A tyrosine stands on one helix of a bacterial superoxide dismutase, in a patch it shares with a tryptophan, histidines, aliphatic side chains and charged groups. This enzyme is the target, and a 66-residue minibinder is modelled against that patch. Every structure and binding effect described here is a computational prediction rather than a measurement.

Target sequence: MTAPDFNRRSFVKLSIAAGAVAATPAAFAQDKPAAGFSLPALPYKAADLEPHIDAKTMEIHHGKHHQAYITNLNTAVAANSYLQGKPIEDLVANLPKIEDEAVKMNVRNNAGGHWNHTFFWEIMAPAGKGGQPSDKLAAAIKSAFGSMDDFKKLFGESATKRFGSGWAWLIVKDGKLKVVSTPNQDNPLMKGIVPDSDLGTPILALDVWEHAYYLHYQNRRPDYITAWWNVVNWTEVEKRFAKA

Starting binder: MSEEDRQIVEEIKRLAEEYRRTGDEEIKAEMRRLVKQLADKDPELILDLVDNMFEGEEGIERILRQ

Predicted starting complex, target first:
Amino acid sequence: MTAPDFNRRSFVKLSIAAGAVAATPAAFAQDKPAAGFSLPALPYKAADLEPHIDAKTMEIHHGKHHQAYITNLNTAVAANSYLQGKPIEDLVANLPKIEDEAVKMNVRNNAGGHWNHTFFWEIMAPAGKGGQPSDKLAAAIKSAFGSMDDFKKLFGESATKRFGSGWAWLIVKDGKLKVVSTPNQDNPLMKGIVPDSDLGTPILALDVWEHAYYLHYQNRRPDYITAWWNVVNWTEVEKRFAKA
Amino acid sequence: MSEEDRQIVEEIKRLAEEYRRTGDEEIKAEMRRLVKQLADKDPELILDLVDNMFEGEEGIERILRQ
């Protein structure tokens, strides 16, 4: 047995003093930011949804529009201590508990916008990378809608008919799949805000605000919807279906 | 926003009021042409505009105040 205590201790102390203490308690502090919500990274590159959703749209939609919802939400939370420390789902689900109407509207729009866009990025994937519905999800779709084709038709009609800006959703409600739509940045988690018939656990969403498709599709929302099916992340939809 | 872009947005505002009043498809076509002109220069501005373009004067005024 060598005398590694002298060489190892001296070398380790000099080498460790130079760089061996990289794994410090600071890494755990980074897991809990001091305040506020932050922009999640896209799960893919902005150009990776081409040609179905153009890279310029993704750059602006994520980097500017989603960021603005977060910035506005953080401002509202910083100004209202009873909103602090709550996860985004809690803010969205408890909107009726906010007594100040201006604060409630601000949180509704900006917490809704943040939640909706985070969800939207996660349930998309580059064409060919999203997989297919599992047997369980496919059976649930057949049970609720008759077929995958009938489901896509119903969902596309709901997304097309949503007047103005909003979202189309596939939700789990009372153990069954249902298609609903919501205006603006409302979503199916918003108890006391959206009709009870539209409440449920979202597993798929499509943004039909004009900013989501105008650069590539102009006024042709149906063409955007048709192209978007190519970038659905069925693997992620399945995970959310399993947890619902 | 540049002065050139502001002038284009002001013209879109004027045309939007006229379109609301008349329903004239040539006015809508001119609005789309001006929107395309901005899209090549400032796509962020154009995405904000199209969310508000047919809501009338209030939507466009909000953009101009930014």

In the starting model, the tyrosine, target Y214, lies against binder V35 from helix 2 and V50 from helix 3. Helix 3 supplies most of the remaining interface, through P43, E44, L47, D48 and D51. Each variant is compared with the working design, the best sequence up to that point.

## Variant 1: E44S

E44S, in binder helix 3, scores below the starting design. The glutamate lies along target I60 and K64, whereas the serine variant has no reliable binding pose, so its contacts cannot be read. Serine is probably too short to cover the same surface, and it removes a negative charge beside a lysine.

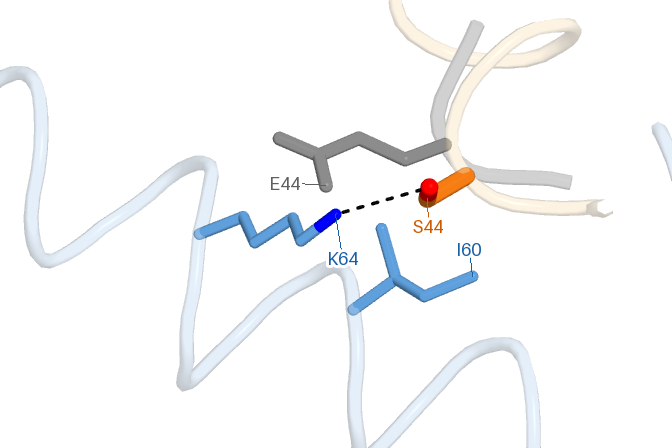
E44S near target I60 and K64, with the old side chain in gray, the new one in orange and target residues in blue. Only one of the repeated predictions is pictured each time, with dashes for its possible hydrogen bonds; the text counts only contacts that most of the models share.

## Variant 2: E44I

Placing isoleucine at the same position, E44I, is computed to be unfavorable. Again the model cannot place the binder with confidence. A hydrophobic side chain might seem a match for target I60, but isoleucine branches close to the backbone and offers K64 no charge. Together, the two swaps suggest that glutamate's reach, its charge or both matter here.

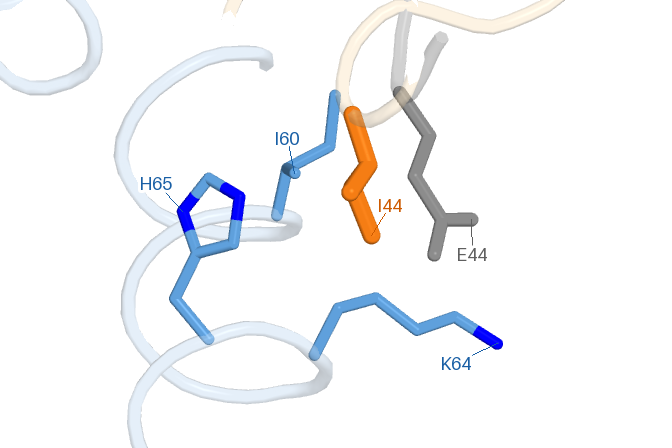
E44I laid onto the earlier pose, with target I60, K64 and H65.

## Variant 3: V50N

V50N, also in helix 3, ranks lower than the starting design. Valine rests against target E210 and Y214, and with asparagine no dependable pose emerges. The likely cost is replacing a compact nonpolar surface with an amide, which needs hydrogen-bond partners once it is shielded from water.

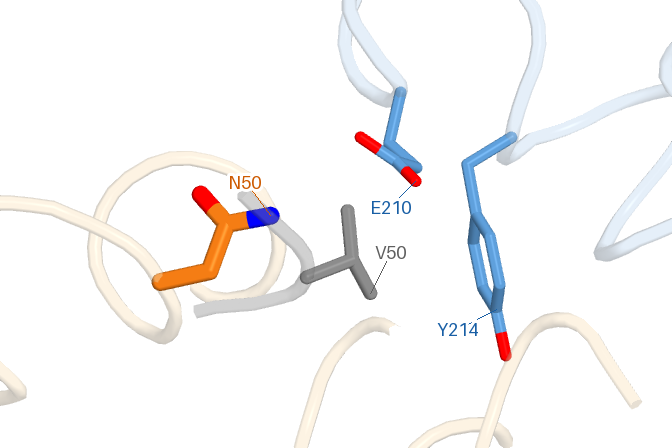
V50N laid onto the earlier pose, beside target E210 and Y214.

## Variant 4: L47Q

L47Q is expected to reduce affinity. This helix 3 leucine nestles among target I60, H65, H211 and L215, while the placement of the glutamine variant is uncertain. Glutamine is similar in size, so its polar tip is the more plausible problem among these rings and aliphatic groups. The starting sequence remains the working design.

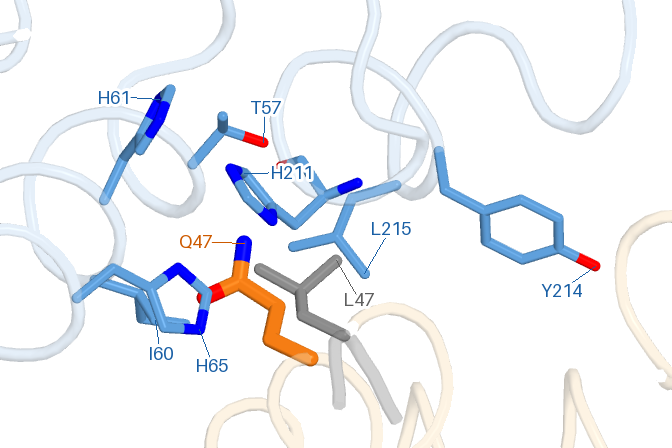
L47Q laid onto the earlier pose, among target T57, I60, H61, H65, H211, Y214 and L215.

## Variant 5: R32H

R32H, in helix 2, scores above the starting design and becomes the working design. Arginine touches only target N219. Histidine keeps that contact and also lies against Y214, forming a hydrogen bond to it.

The binder shifts as well. Its E44 gains a salt bridge with target K64 and its I46 meets L215, while its D48 loses a hydrogen bond to H65. The benefit may therefore come from the new seating as much as from the histidine's own contacts.

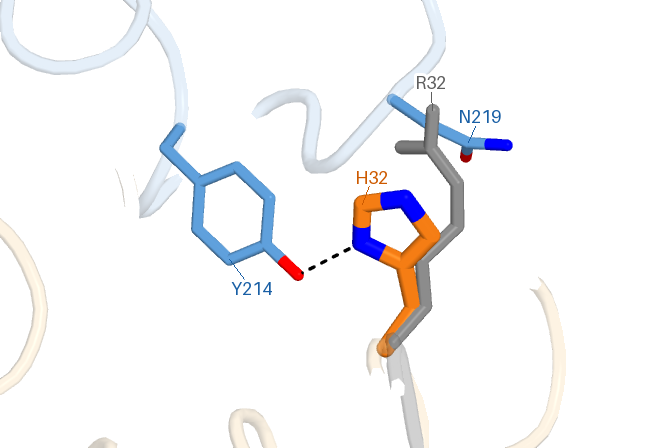
R32H with target Y214 and N219, the old binder laid onto the new pose.

## Variant 6: Q66N

Shortening the binder's last residue with Q66N leaves the ranking essentially unchanged. Neither amide holds a steady contact with the target, which fits a neutral result even though the pose moves. The swap is not kept.

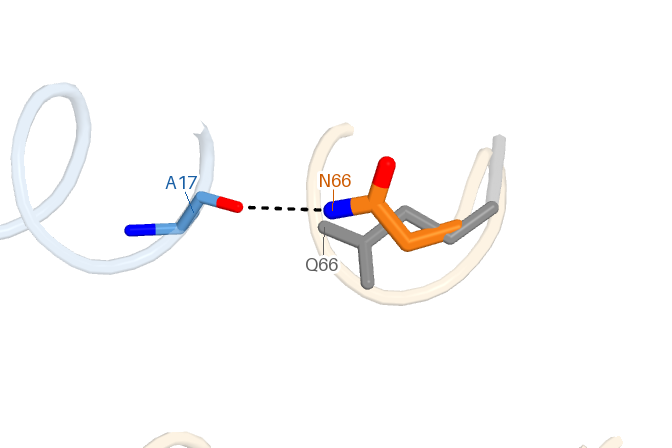
Q66N with target A17, the old binder laid onto the new pose.

## Variant 7: R62P

R62P, in helix 4, is computed to be unfavorable and is set aside. Arginine only grazes target R9 and S10, and proline makes no lasting contact. The pose shifts, and binder I46 leaves target L215. Since proline lacks the backbone NH that a helix uses for hydrogen bonding, a disturbed helix is a likelier cause than the loss of such faint contacts.

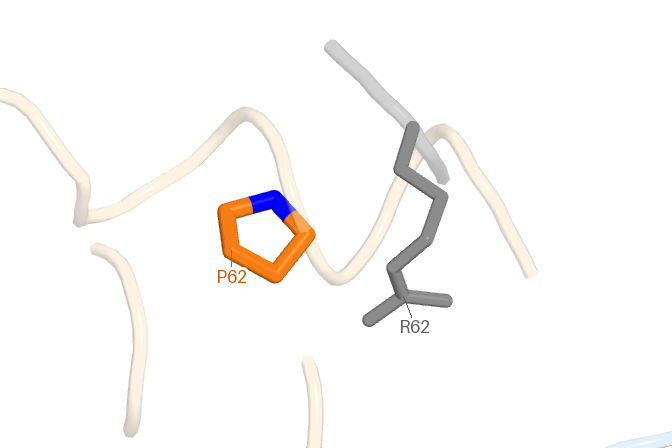
R62P, the old binder laid onto the new pose, with no target residue close enough to draw.

## Variant 8: E55R

The charge reversal E55R, in the loop after helix 3, is expected to enhance affinity. Glutamate forms a salt bridge with target R9, near the start of that chain. Arginine instead hydrogen-bonds to S165 and N184 and lies against W209, all in target loops. The pose shifts, and binder I46 loses its contact with L215.

Arginine's long chain and flat, donor-rich tip suit a surface that combines polar groups with an aromatic ring. These contacts, next to the main patch, appear to be worth more than the salt bridge. The working design is now R32H + E55R.

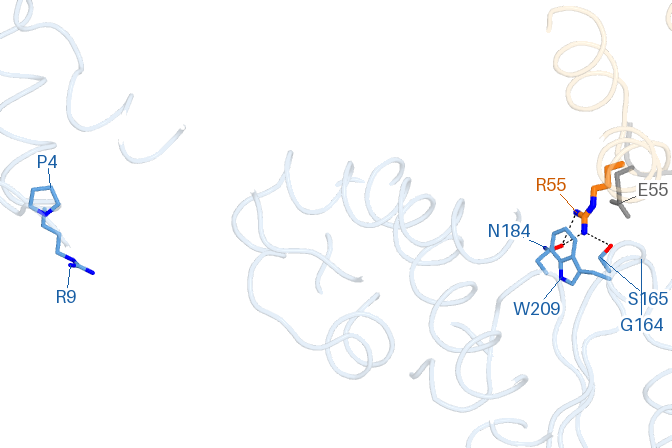
E55R with target P4, R9, G164, S165, N184 and W209.

## Variant 9: A16K

With A16K in helix 1, the variant ranks level with the working design and is not adopted. Neither alanine nor lysine engages the target. Elsewhere, binder R55 loses its hydrogen bond to target S165, which suggests that this particular bond contributes little.

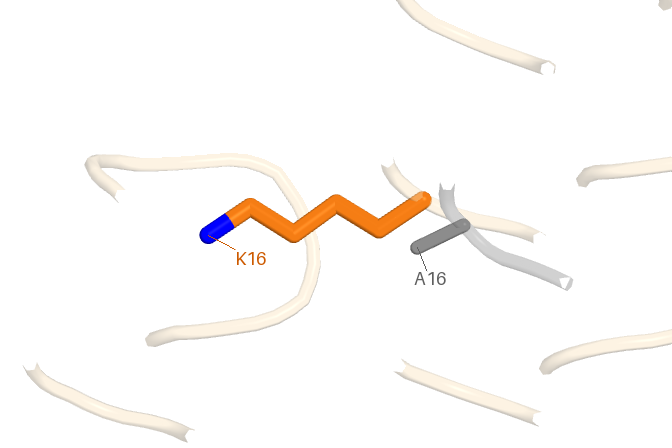
A16K, with no target residue near enough to be shown.

## Variant 10: E10L

E10L, another helix 1 swap, scores below the working design and is dropped. Neither side chain has a persistent target contact, and the only difference at the interface is that binder I46 returns to target L215. The contacts do not explain the decline.

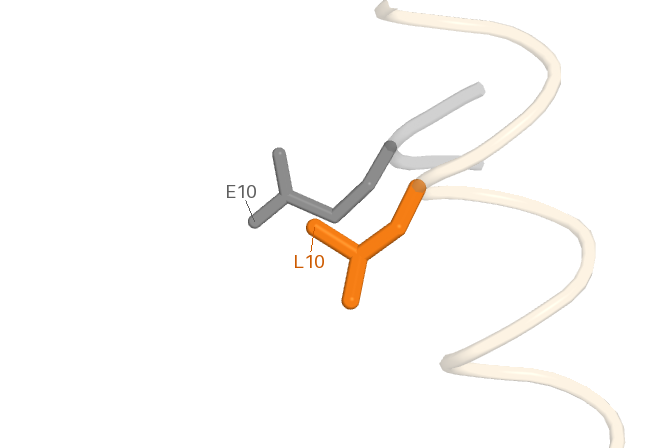
E10L, with no target residue within drawing range.

## Variant 11: V50Y

V50Y ranks far lower than the working design. Tyrosine keeps valine's contacts with target E210 and Y214 and adds H211, but the binder moves. Its D48 gains a salt bridge to K64 and a hydrogen bond to H65. Meanwhile H32 loses its hydrogen bond to Y214, P43 leaves I60, and D51 leaves W209.

The large ring seems to push the binder out of its seat, and the new contacts do not compensate. Taken with V50N, this points to a position that needs a small, nonpolar side chain, so valine stays.

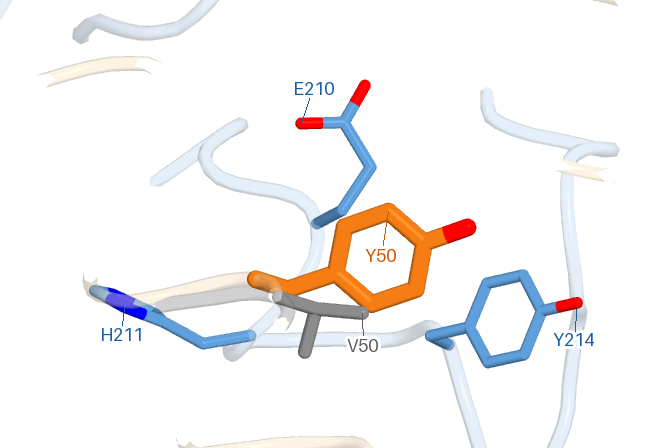
V50Y with target E210, H211 and Y214, the old binder laid onto the new pose.

## Variant 12: I46A

Trimming a helix 3 side chain with I46A is computed to be favorable. Isoleucine touches target Y214, whereas alanine has no steady contact, and binder H32 also loses touch with N219. No new contact accounts for the gain. Alanine may relieve crowding near the tyrosine or stabilize the helix, but both ideas are inferences. The working design becomes R32H + I46A + E55R.

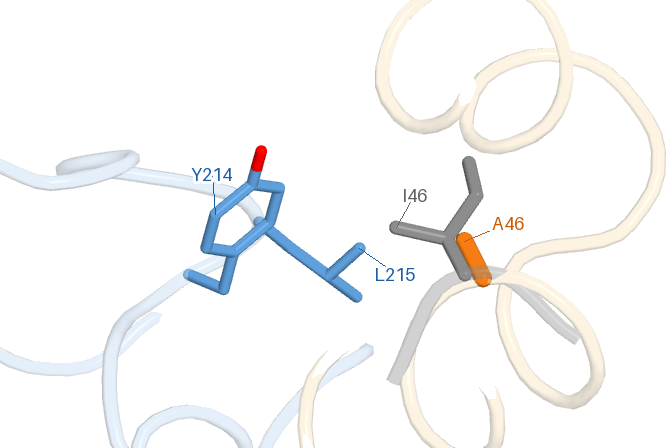
I46A beside target Y214 and L215.

## Variant 13: E10L

E10L, now made in the design carrying A46, scores about the same as the working design. As before, neither residue at this helix 1 position holds on to the target. The earlier penalty may depend on the background or reflect variability in the prediction. In neither setting does leucine help, and E10 is retained.

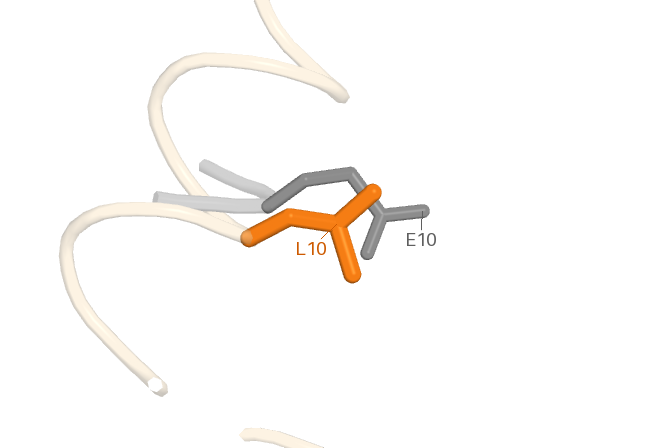
E10L in the A46 background, with no target residue close enough to appear.

## Variant 14: R20H

R20H, in helix 1, has no appreciable effect on predicted affinity and is not carried forward. Both residues lack steady contacts with the target. A backbone hydrogen bond appears between binder H32 and target Y214, but the ranking does not respond.

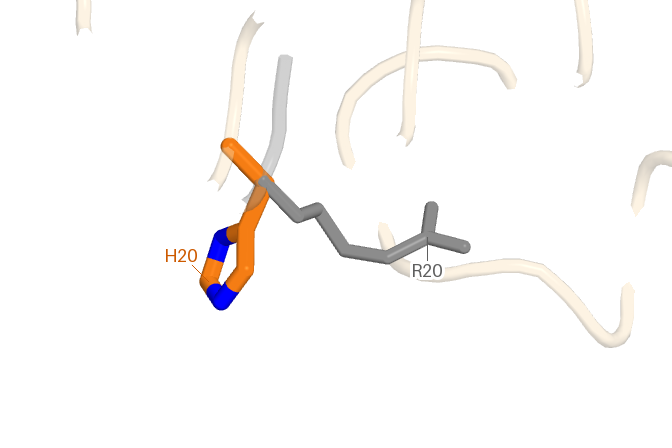
R20H, with no target residue nearby to display.

## Variant 15: H32F

H32F ranks alongside the working design, so histidine stays in helix 2. Phenylalanine cannot hydrogen-bond through its side chain, but it lies against target Y214 and N219 and makes a backbone hydrogen bond with Y214. In the shifted pose, binder K36 also forms a backbone hydrogen bond with Y214, and L47 reaches its side. The histidine's hydrogen bond thus appears replaceable.

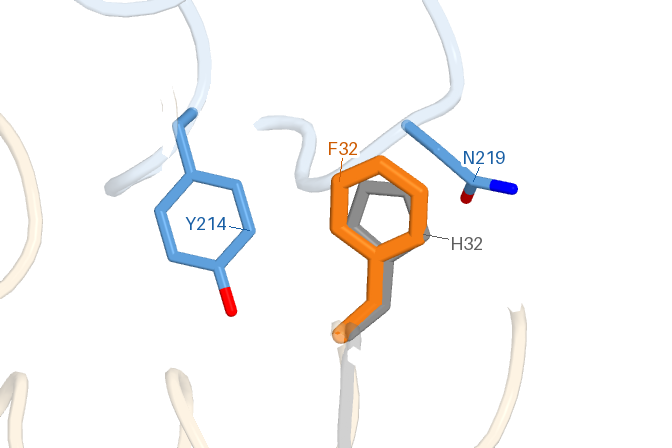
H32F with target Y214 and N219, the old binder laid onto the new pose.

## Variant 16: H32R

Restoring the original residue with H32R is computed to be neutral, and the swap is not kept. Arginine gives up histidine's contacts with target Y214, but forms a salt bridge with E210 and touches N219. Binder K36 and L47 engage Y214 as in the phenylalanine variant, and binder D51 no longer sits close to the like-charged E210.

Histidine's earlier advantage therefore seems to depend on context. With A46 and R55 present, different sets of contacts serve about equally well.

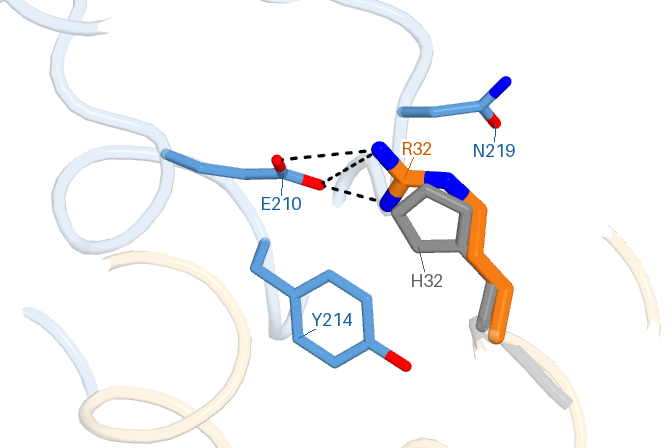
H32R with target E210, Y214 and N219.

## The resulting design

The best design overall is R32H + I46A + E55R. It ranks far above the start, and its interface is predicted with confidence.

Final binder: MSEEDRQIVEEIKRLAEEYRRTGDEEIKAEMHRLVKQLADKDPELALDLVDNMFRGEEGIERILRQ

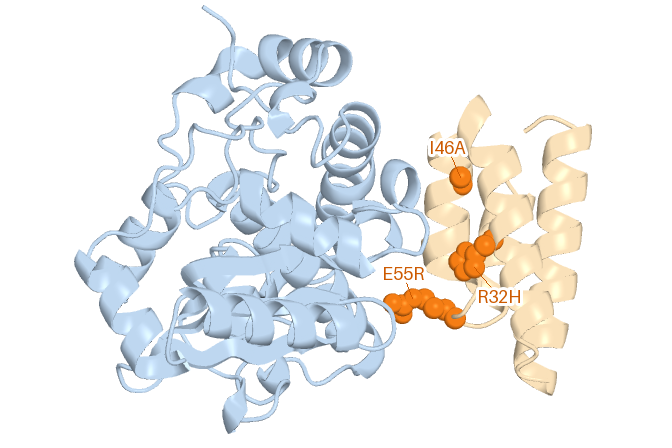
The whole final complex, with the target in pale blue, the binder in pale orange and the side chains that differ from the start as orange spheres.

## What the target wants

The predictions favor an interface carried by binder helix 3. Its nonpolar center is L47, set among target I60, H65, H211 and L215, and the compact V50, against E210 and Y214. Binder E44 supplies a long acidic side chain for I60 and K64. P43 covers K56, I60 and L215, while D51 touches W209 and hydrogen-bonds to H211. Neither of these last two is varied, so their importance is inferred from the model alone.

Around this center, the predictions favor alanine over isoleucine at binder position 46, and arginine at 55, where the final model retains the hydrogen bond to target N184. From helix 2, V35 and H32 meet Y214, although phenylalanine or arginine does as well at 32 in the final background.

The swaps to avoid, by these calculations, are polar amides at 47 or 50, serine or isoleucine at 44, proline within helix 4 and, above all, a bulky ring at 50. Those tried in helix 1 and at the binder's C-terminus bring no predicted gain.